This site on elongation factor Tu from Pelagibius poses a mixed chemical problem. Aromatic and aliphatic side chains, which favor burial, lie among acidic residues and glycine-containing loops, whose polar groups need partners once water is displaced. The binder is a nanobody. All structures and binding outcomes here are computational predictions, and none comes from an assay.

Target sequence: MPQPTPDIEAEIRFLPTEEGGKNIPCRSGYFPNHDFGLPGSLNDARHSFPDVEEVRPGDTVRSEMTFLAPELQRGRLYEGFDFTVQEGNWIVGYGRVTKVLNPDLLQPVG

Starting nanobody: QVQLQESGGGLVQAGGSLRLSCAASGSTSSINLMGWYRQAPGKEREQVAGINKGGDTFYADSVKGRFTISRDNDTVYLQMNSLKPEDTAVYYCAARVIEGPRSGRVTMYWGQGTQVTVSS

Co-folded model of the target and the binder:
């Protein structure tokens, strides 16, 4: 089956372990929670890291993200949109949207 | 500002137990995460255990089943059972404060460290 087209591209800054980030590396297929500013909403998305085989705590990497429920972000996203990367309520990193690839998610002009 | 006061380290025989305490004072409502790190001679500092505001816990694989972190208000405890010589290290309490809801400004506060020595 063809790979799904990602919804967004983002830059992800993973916190170092000494700042309470992850203790172990992760790879493409990593599927954490994210806070995009919707109260009480779970925003799971799968990451693909096309530039690297392995992401270590403290790395900043390019990610292609595919939301589990993209409709929750309909019309909300734009270049520069900040969000958290979380395992449960445990913040392990921060992201910033660099491209909105799924046009349904793009914030309308005006 | 957050201040951390550690206690409970010492010398113990292998198989023994110790309980570490860390009392936080100051702007404690802003603490996102508290926990314990350790650094053994010639090794990098590693995270041992942590507990967040919601009560979620983390343990390093090397201590799972032997160590228990718990929290009572602004004091965290690390119960260390079945201690091994490889647990010998300086143990540091740490507290994490995050500023900005999604911008990622992290400040870490550290205790002075307490020596744990496990004799064989």

Numbering runs sequentially along each chain, without an antibody scheme. Residues belong to the binder unless called the target's. Each variant is built on, and compared with, the running best.

## Variant 1: R102K and S103Y

Problem. In CDR3, R102 lies against target D35, D82, F83 and T84, while S103 grazes target R13 and Y94. Would R102K with S103Y hold the target more firmly?

Solution. No, less firmly, by prediction. Y103 meets target D82 and Y94 and makes a backbone hydrogen bond to target R13, but K102 keeps only target D82. N52 and I98 also lose their packing. Lysine may be a poor substitute for arginine's broad, flat tip.

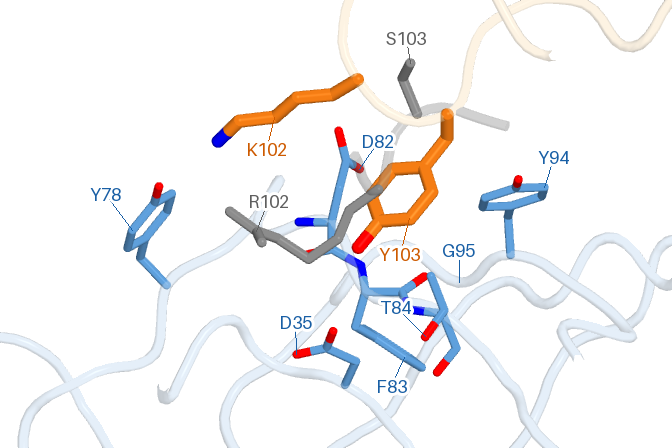
R102K and S103Y near target D82, F83 and Y94, with old side chains gray, new ones orange and target residues blue. Only one of the repeated predictions is pictured each time, with dashes for its possible hydrogen bonds; only those that persist from model to model count as bonds in the text.

## Variant 2: N32D and D56E

Problem. Assume N32D and D56E are introduced. N32, in CDR1, has no steady contact, and D56, in CDR2, brushes target N89 and W90. Is binding predicted to drop?

Solution. No, it is predicted to rise, and both mutations enter the running best. E56 packs against target N89 and hydrogen-bonds to its backbone, while D32 makes no lasting contact. Glutamate's extra methylene plausibly supplies the reach, though neither mutation is tested alone.

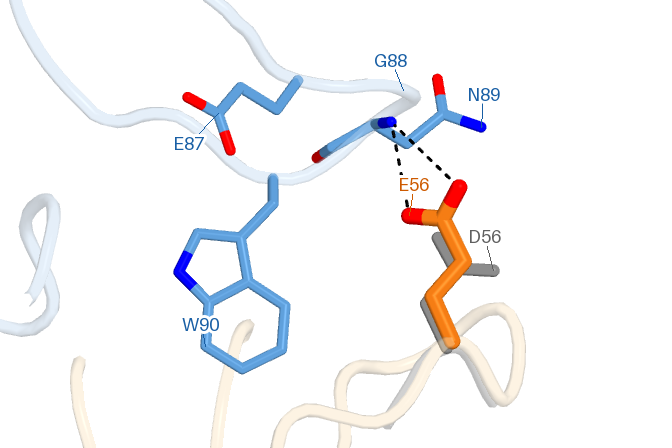
D56E beside target N89 and W90.

## Variant 3: S103G and G104Y

Problem. S103 skims target Y94, and the G104 backbone hydrogen-bonds to target R13. What is the verdict on S103G with G104Y?

Solution. Unfavorable: much weaker predicted binding. Both new residues make hydrogen bonds, G103 to target Y94 and Y104 to target D82. However, the bond to target R13 disappears and R102 leaves target F83, suggesting a rearranged loop.

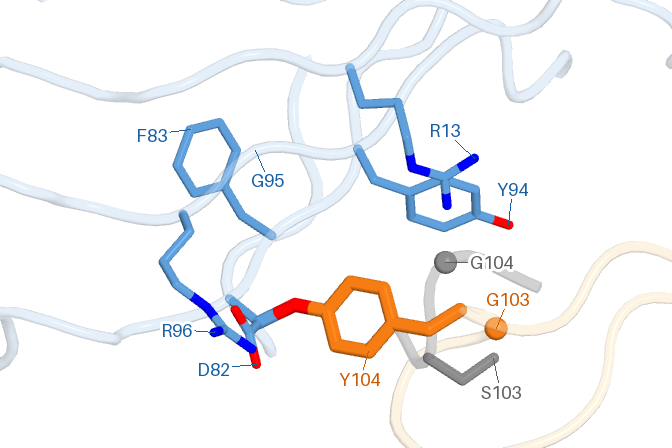
S103G and G104Y near target R13, D82 and Y94.

## Variant 4: S103P and G104R

Problem. S103 and G104 again start beside target Y94 and R13. Would S103P with G104R tighten the grip?

Solution. No, the predicted grip is far looser. R104 rests on target Y94 without the bond to target R13, and P103 finds no steady partner. Y37, N52 and R102 each lose packing. Adding proline while removing glycine probably restricts the loop's shape.

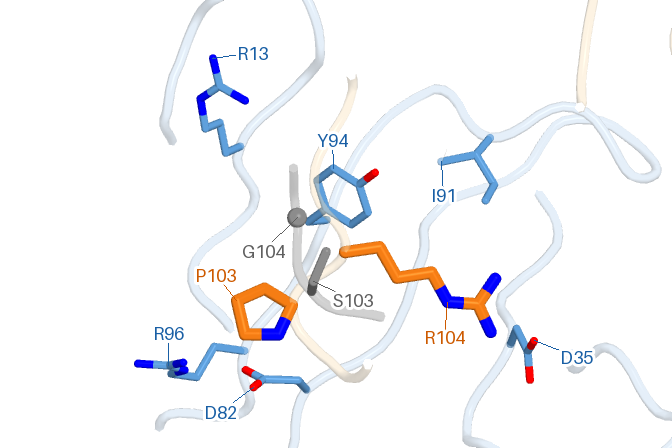
S103P and G104R near target R13 and Y94.

## Variant 5: I51L and R102W

Problem. Suppose I51L and R102W are made. I51, in CDR2, hardly reaches target W90, and R102 now sits on target D82 and F83. Does predicted binding drop?

Solution. Yes, it is predicted to drop. L51 remains marginal. W102 covers target D35, G37, F83 and T84 but leaves target D82, and framework Q47 loses its hydrogen bond to target N23. A neutral ring may suit this acidic patch less than arginine does.

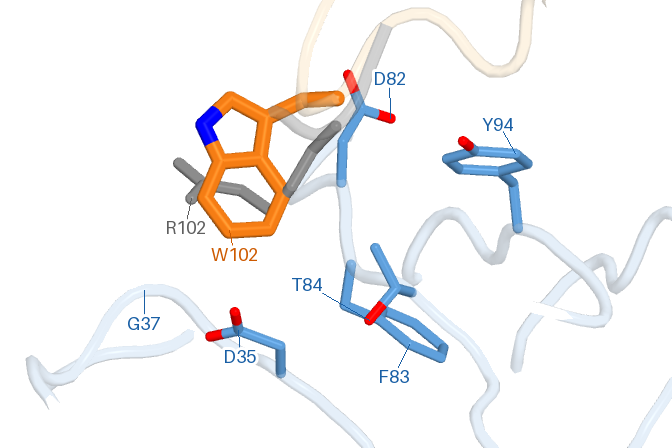
R102W among target D35, G37, D82, F83 and T84.

## Variant 6: R96K and G104S

Problem. R96, in CDR3, hydrogen-bonds to the backbone of target E19, G20 and I91, and G104 bonds to target R13. How do R96K and G104S fare?

Solution. Unfavorably: predicted binding is far weaker, and the binder cannot be placed reliably. Lysine's single amine is unlikely to bridge three backbone groups as arginine does, but losing the glycine could be enough to explain the result.

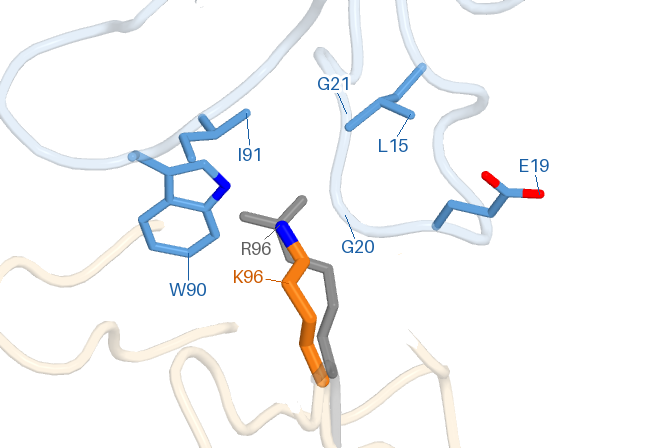
R96K, laid onto the earlier design's pose, near target E19, G20 and I91.

## Variant 7: I98R and R102K

Problem. I98, in CDR3, rests on target I91, and R102 on target D82 and F83. Would I98R with R102K hold more firmly?

Solution. No, far less firmly in the prediction, which settles on no trustworthy pose. A charge against the hydrophobic target I91 may compound the cost of replacing R102.

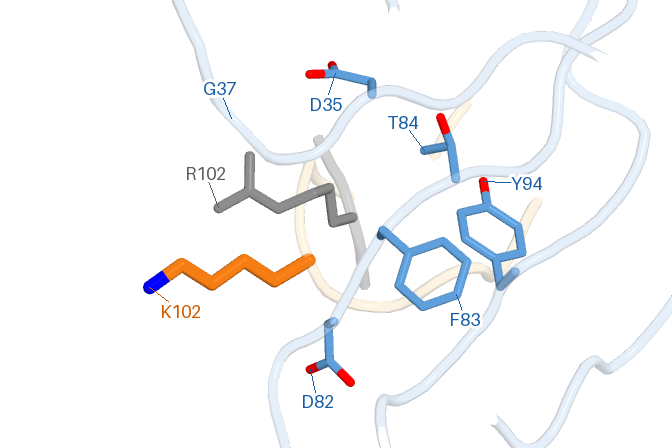
R102K, laid onto the earlier design's pose, near target D35, D82 and F83.

## Variant 8: G50S and M108A

Problem. Assume G50S and M108A. G50, in CDR2, just reaches target W90, while M108, in CDR3, lies against target E19. Is binding expected to fall?

Solution. Yes, it is predicted to fall steeply, and the pose is uncertain. Alanine may be too short to cover target E19, or serine may crowd target W90.

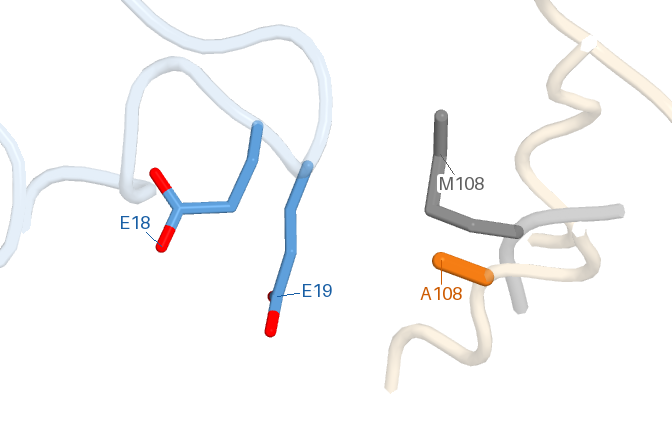
M108A beside target E18 and E19.

## Variant 9: S103Y and G104A

Problem. S103 lightly touches target Y94, and G104 bonds to target R13. What is the verdict on S103Y with G104A?

Solution. Unfavorable: a large predicted loss. A104 keeps its backbone bond and adds packing on target Y94, while Y103 meets target R96. Although Q47 loses target N23, the contacts hardly explain so large a fall. Every replacement of G104 so far fares badly, suggesting that the loop needs glycine's backbone freedom.

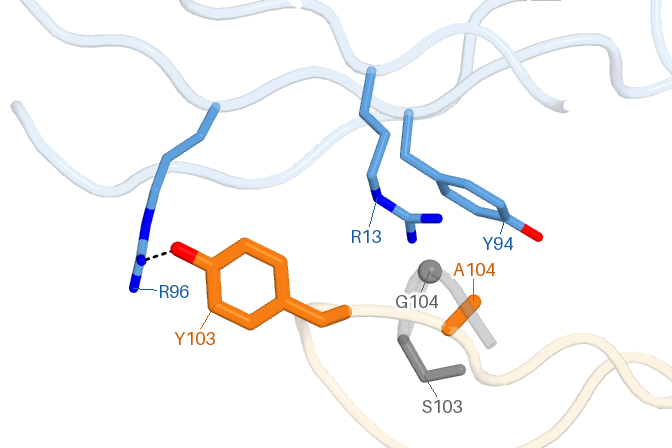
S103Y and G104A near target R13, Y94 and R96.

## Variant 10: I98L and E99R

Problem. I98 leans on target I91, and E99 has no regular partner. Would I98L with E99R hold the target more firmly?

Solution. No, it is predicted to hold about as firmly, and the running best stands. L98 grazes target I91 and Y94, and R99 stays free. Leucine preserves the hydrophobic character, and the charge reversal probably lies too far from the target to matter.

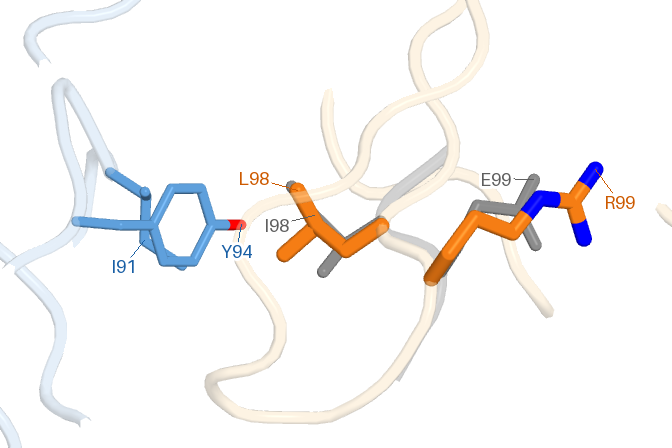
I98L and E99R near target I91 and Y94.

## Variant 11: I51V and M108Y

Problem. Suppose I51V and M108Y are introduced, where I51 skirts target W90 and M108 covers target E19. Does predicted binding drop?

Solution. Yes, predicted binding drops sharply, with no dependable pose. Since variants with a smaller and a larger residue at 108 both suffer, methionine's flexible shape may matter, although each carries a second mutation.

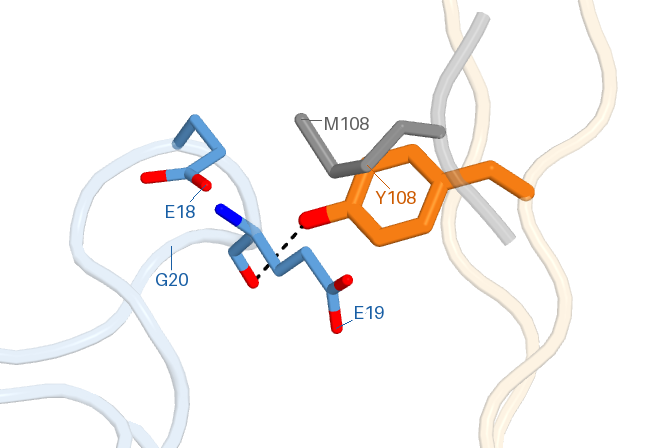
M108Y beside target E18, E19 and G20.

## Variant 12: E56D and V106P

Problem. E56 bonds to the backbone of target N89, and V106, in CDR3, nestles against target L15 and E19. How do E56D and V106P fare?

Solution. Unfavorably: weaker predicted binding. D56 loses the hydrogen bond and P106 keeps only target L15, despite added packing by R96 and R102. This fits the idea that position 56 needs glutamate's length, though proline may share the blame.

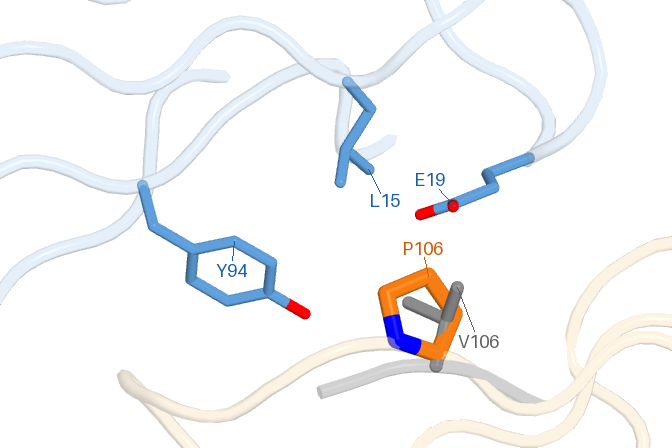
V106P near target L15, E19 and Y94.

## Variant 13: F58R and I98L

Problem. F58, in CDR2, lies against target N23 and W90, and I98 against target I91. Would F58R with I98L hold more firmly?

Solution. Yes, the predicted hold is firmer, and both join the running best. R58 still packs against target W90 and adds a salt bridge to target E87, while L98 stays on target I91. Because I98L brings no net gain in variant 10, arginine is the likelier contributor.

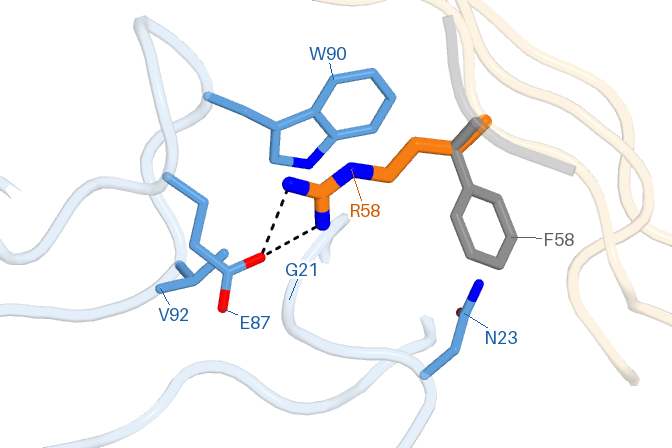
F58R near target N23, E87 and W90.

## Variant 14: G50L and V106D

Problem. Assume G50L and V106D. G50 grazes target W90, and V106 now touches target L15, E19 and Y94. Is binding predicted to drop?

Solution. Yes, it is predicted to drop. L50 gains packing on target W90, and Q47 switches from target N23 to T17, but D106 gives up valine's packing and sits close to target E19. Repulsion between those two acids probably contributes.

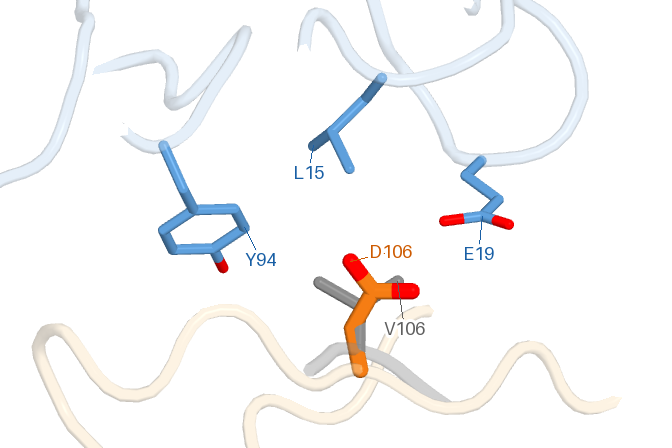
V106D near target L15, E19 and Y94.

## Variant 15: N52Y and L98M

Problem. N52, in CDR2, rests on target W90, and L98 on target I91. What is the verdict on N52Y with L98M?

Solution. Unfavorable: much weaker predicted binding. Y52 keeps target W90 and adds packing and a hydrogen bond at target N89. M98 reaches target I91 and Y94, and R102 bonds to the backbone of target D82. These gains leave the loss unexplained.

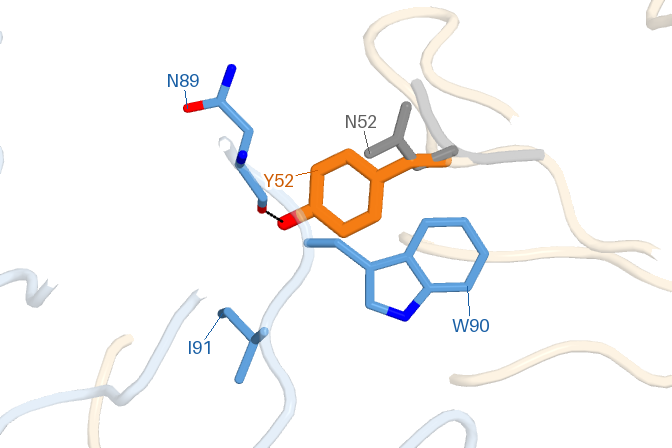
N52Y beside target N89, W90 and I91.

## Variant 16: N52V and R58Y

Problem. N52 and R58 both touch target W90, and R58 pairs with target E87. Would N52V with R58Y hold more firmly?

Solution. No, predicted binding stays about level, and the running best stands. Y58 keeps target W90 without the salt bridge. V52 packs on target N89 and W90, E56 reaches target G88, and framework Y37 bonds to the backbone of target G20. These additions may offset the lost charge pair.

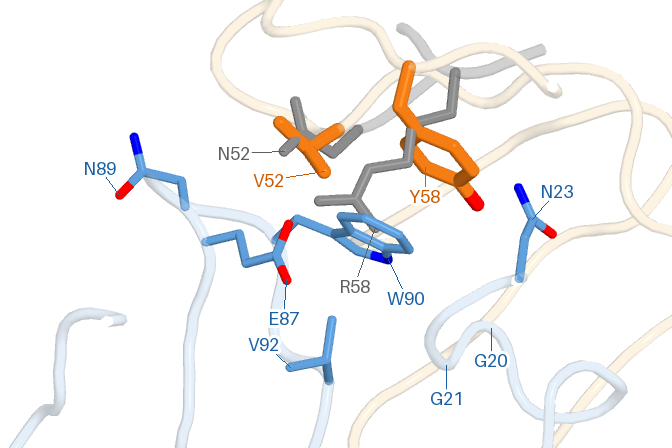
N52V and R58Y near target E87, N89 and W90.

## What this target wants

The overall best is variant 13, carrying N32D, D56E, F58R and I98L. It is predicted to bind far better than the start, with a confidently modelled interface.

Final sequence: QVQLQESGGGLVQAGGSLRLSCAASGSTSSIDLMGWYRQAPGKEREQVAGINKGGETRYADSVKGRFTISRDNDTVYLQMNSLKPEDTAVYYCAARVLEGPRSGRVTMYWGQGTQVTVSS

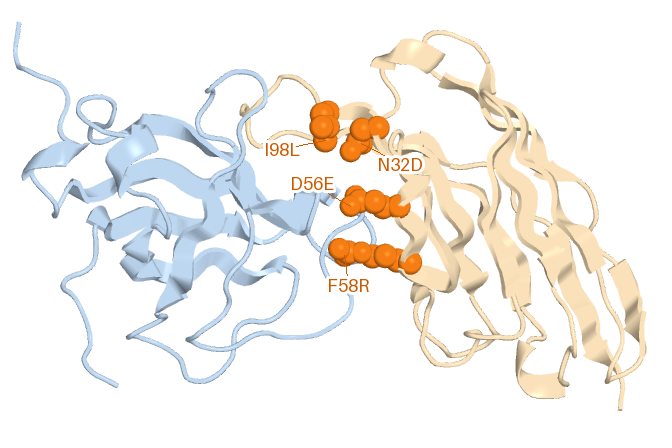
The final complex, with the target pale blue, the binder pale orange and side chains that differ from the start as orange spheres.

The predictions favor surrounding target W90 with L33, a compact residue at 52 and a side chain at 58 that can lie against the ring. Arginine there also pairs with target E87, though tyrosine does about as well when combined with V52. Position 56 favors glutamate, long enough to reach the backbone of target N89. Framework Y37 and Q47 add hydrogen bonds to target T17 and N23.

In CDR3, the predictions favor arginine at 96 for the target's backbone groups and at 102 for target D82 and F83. They also favor leucine or isoleucine at 98 against target I91, glycine at 104 beside target R13, and valine at 106 and methionine at 108 over target E19.

With the caution that every mutation comes paired, the predictions argue against replacing G104 or M108, swapping either CDR3 arginine for lysine, putting a charge against target I91 or an acid beside target E19, and adding bulk merely to gain contacts.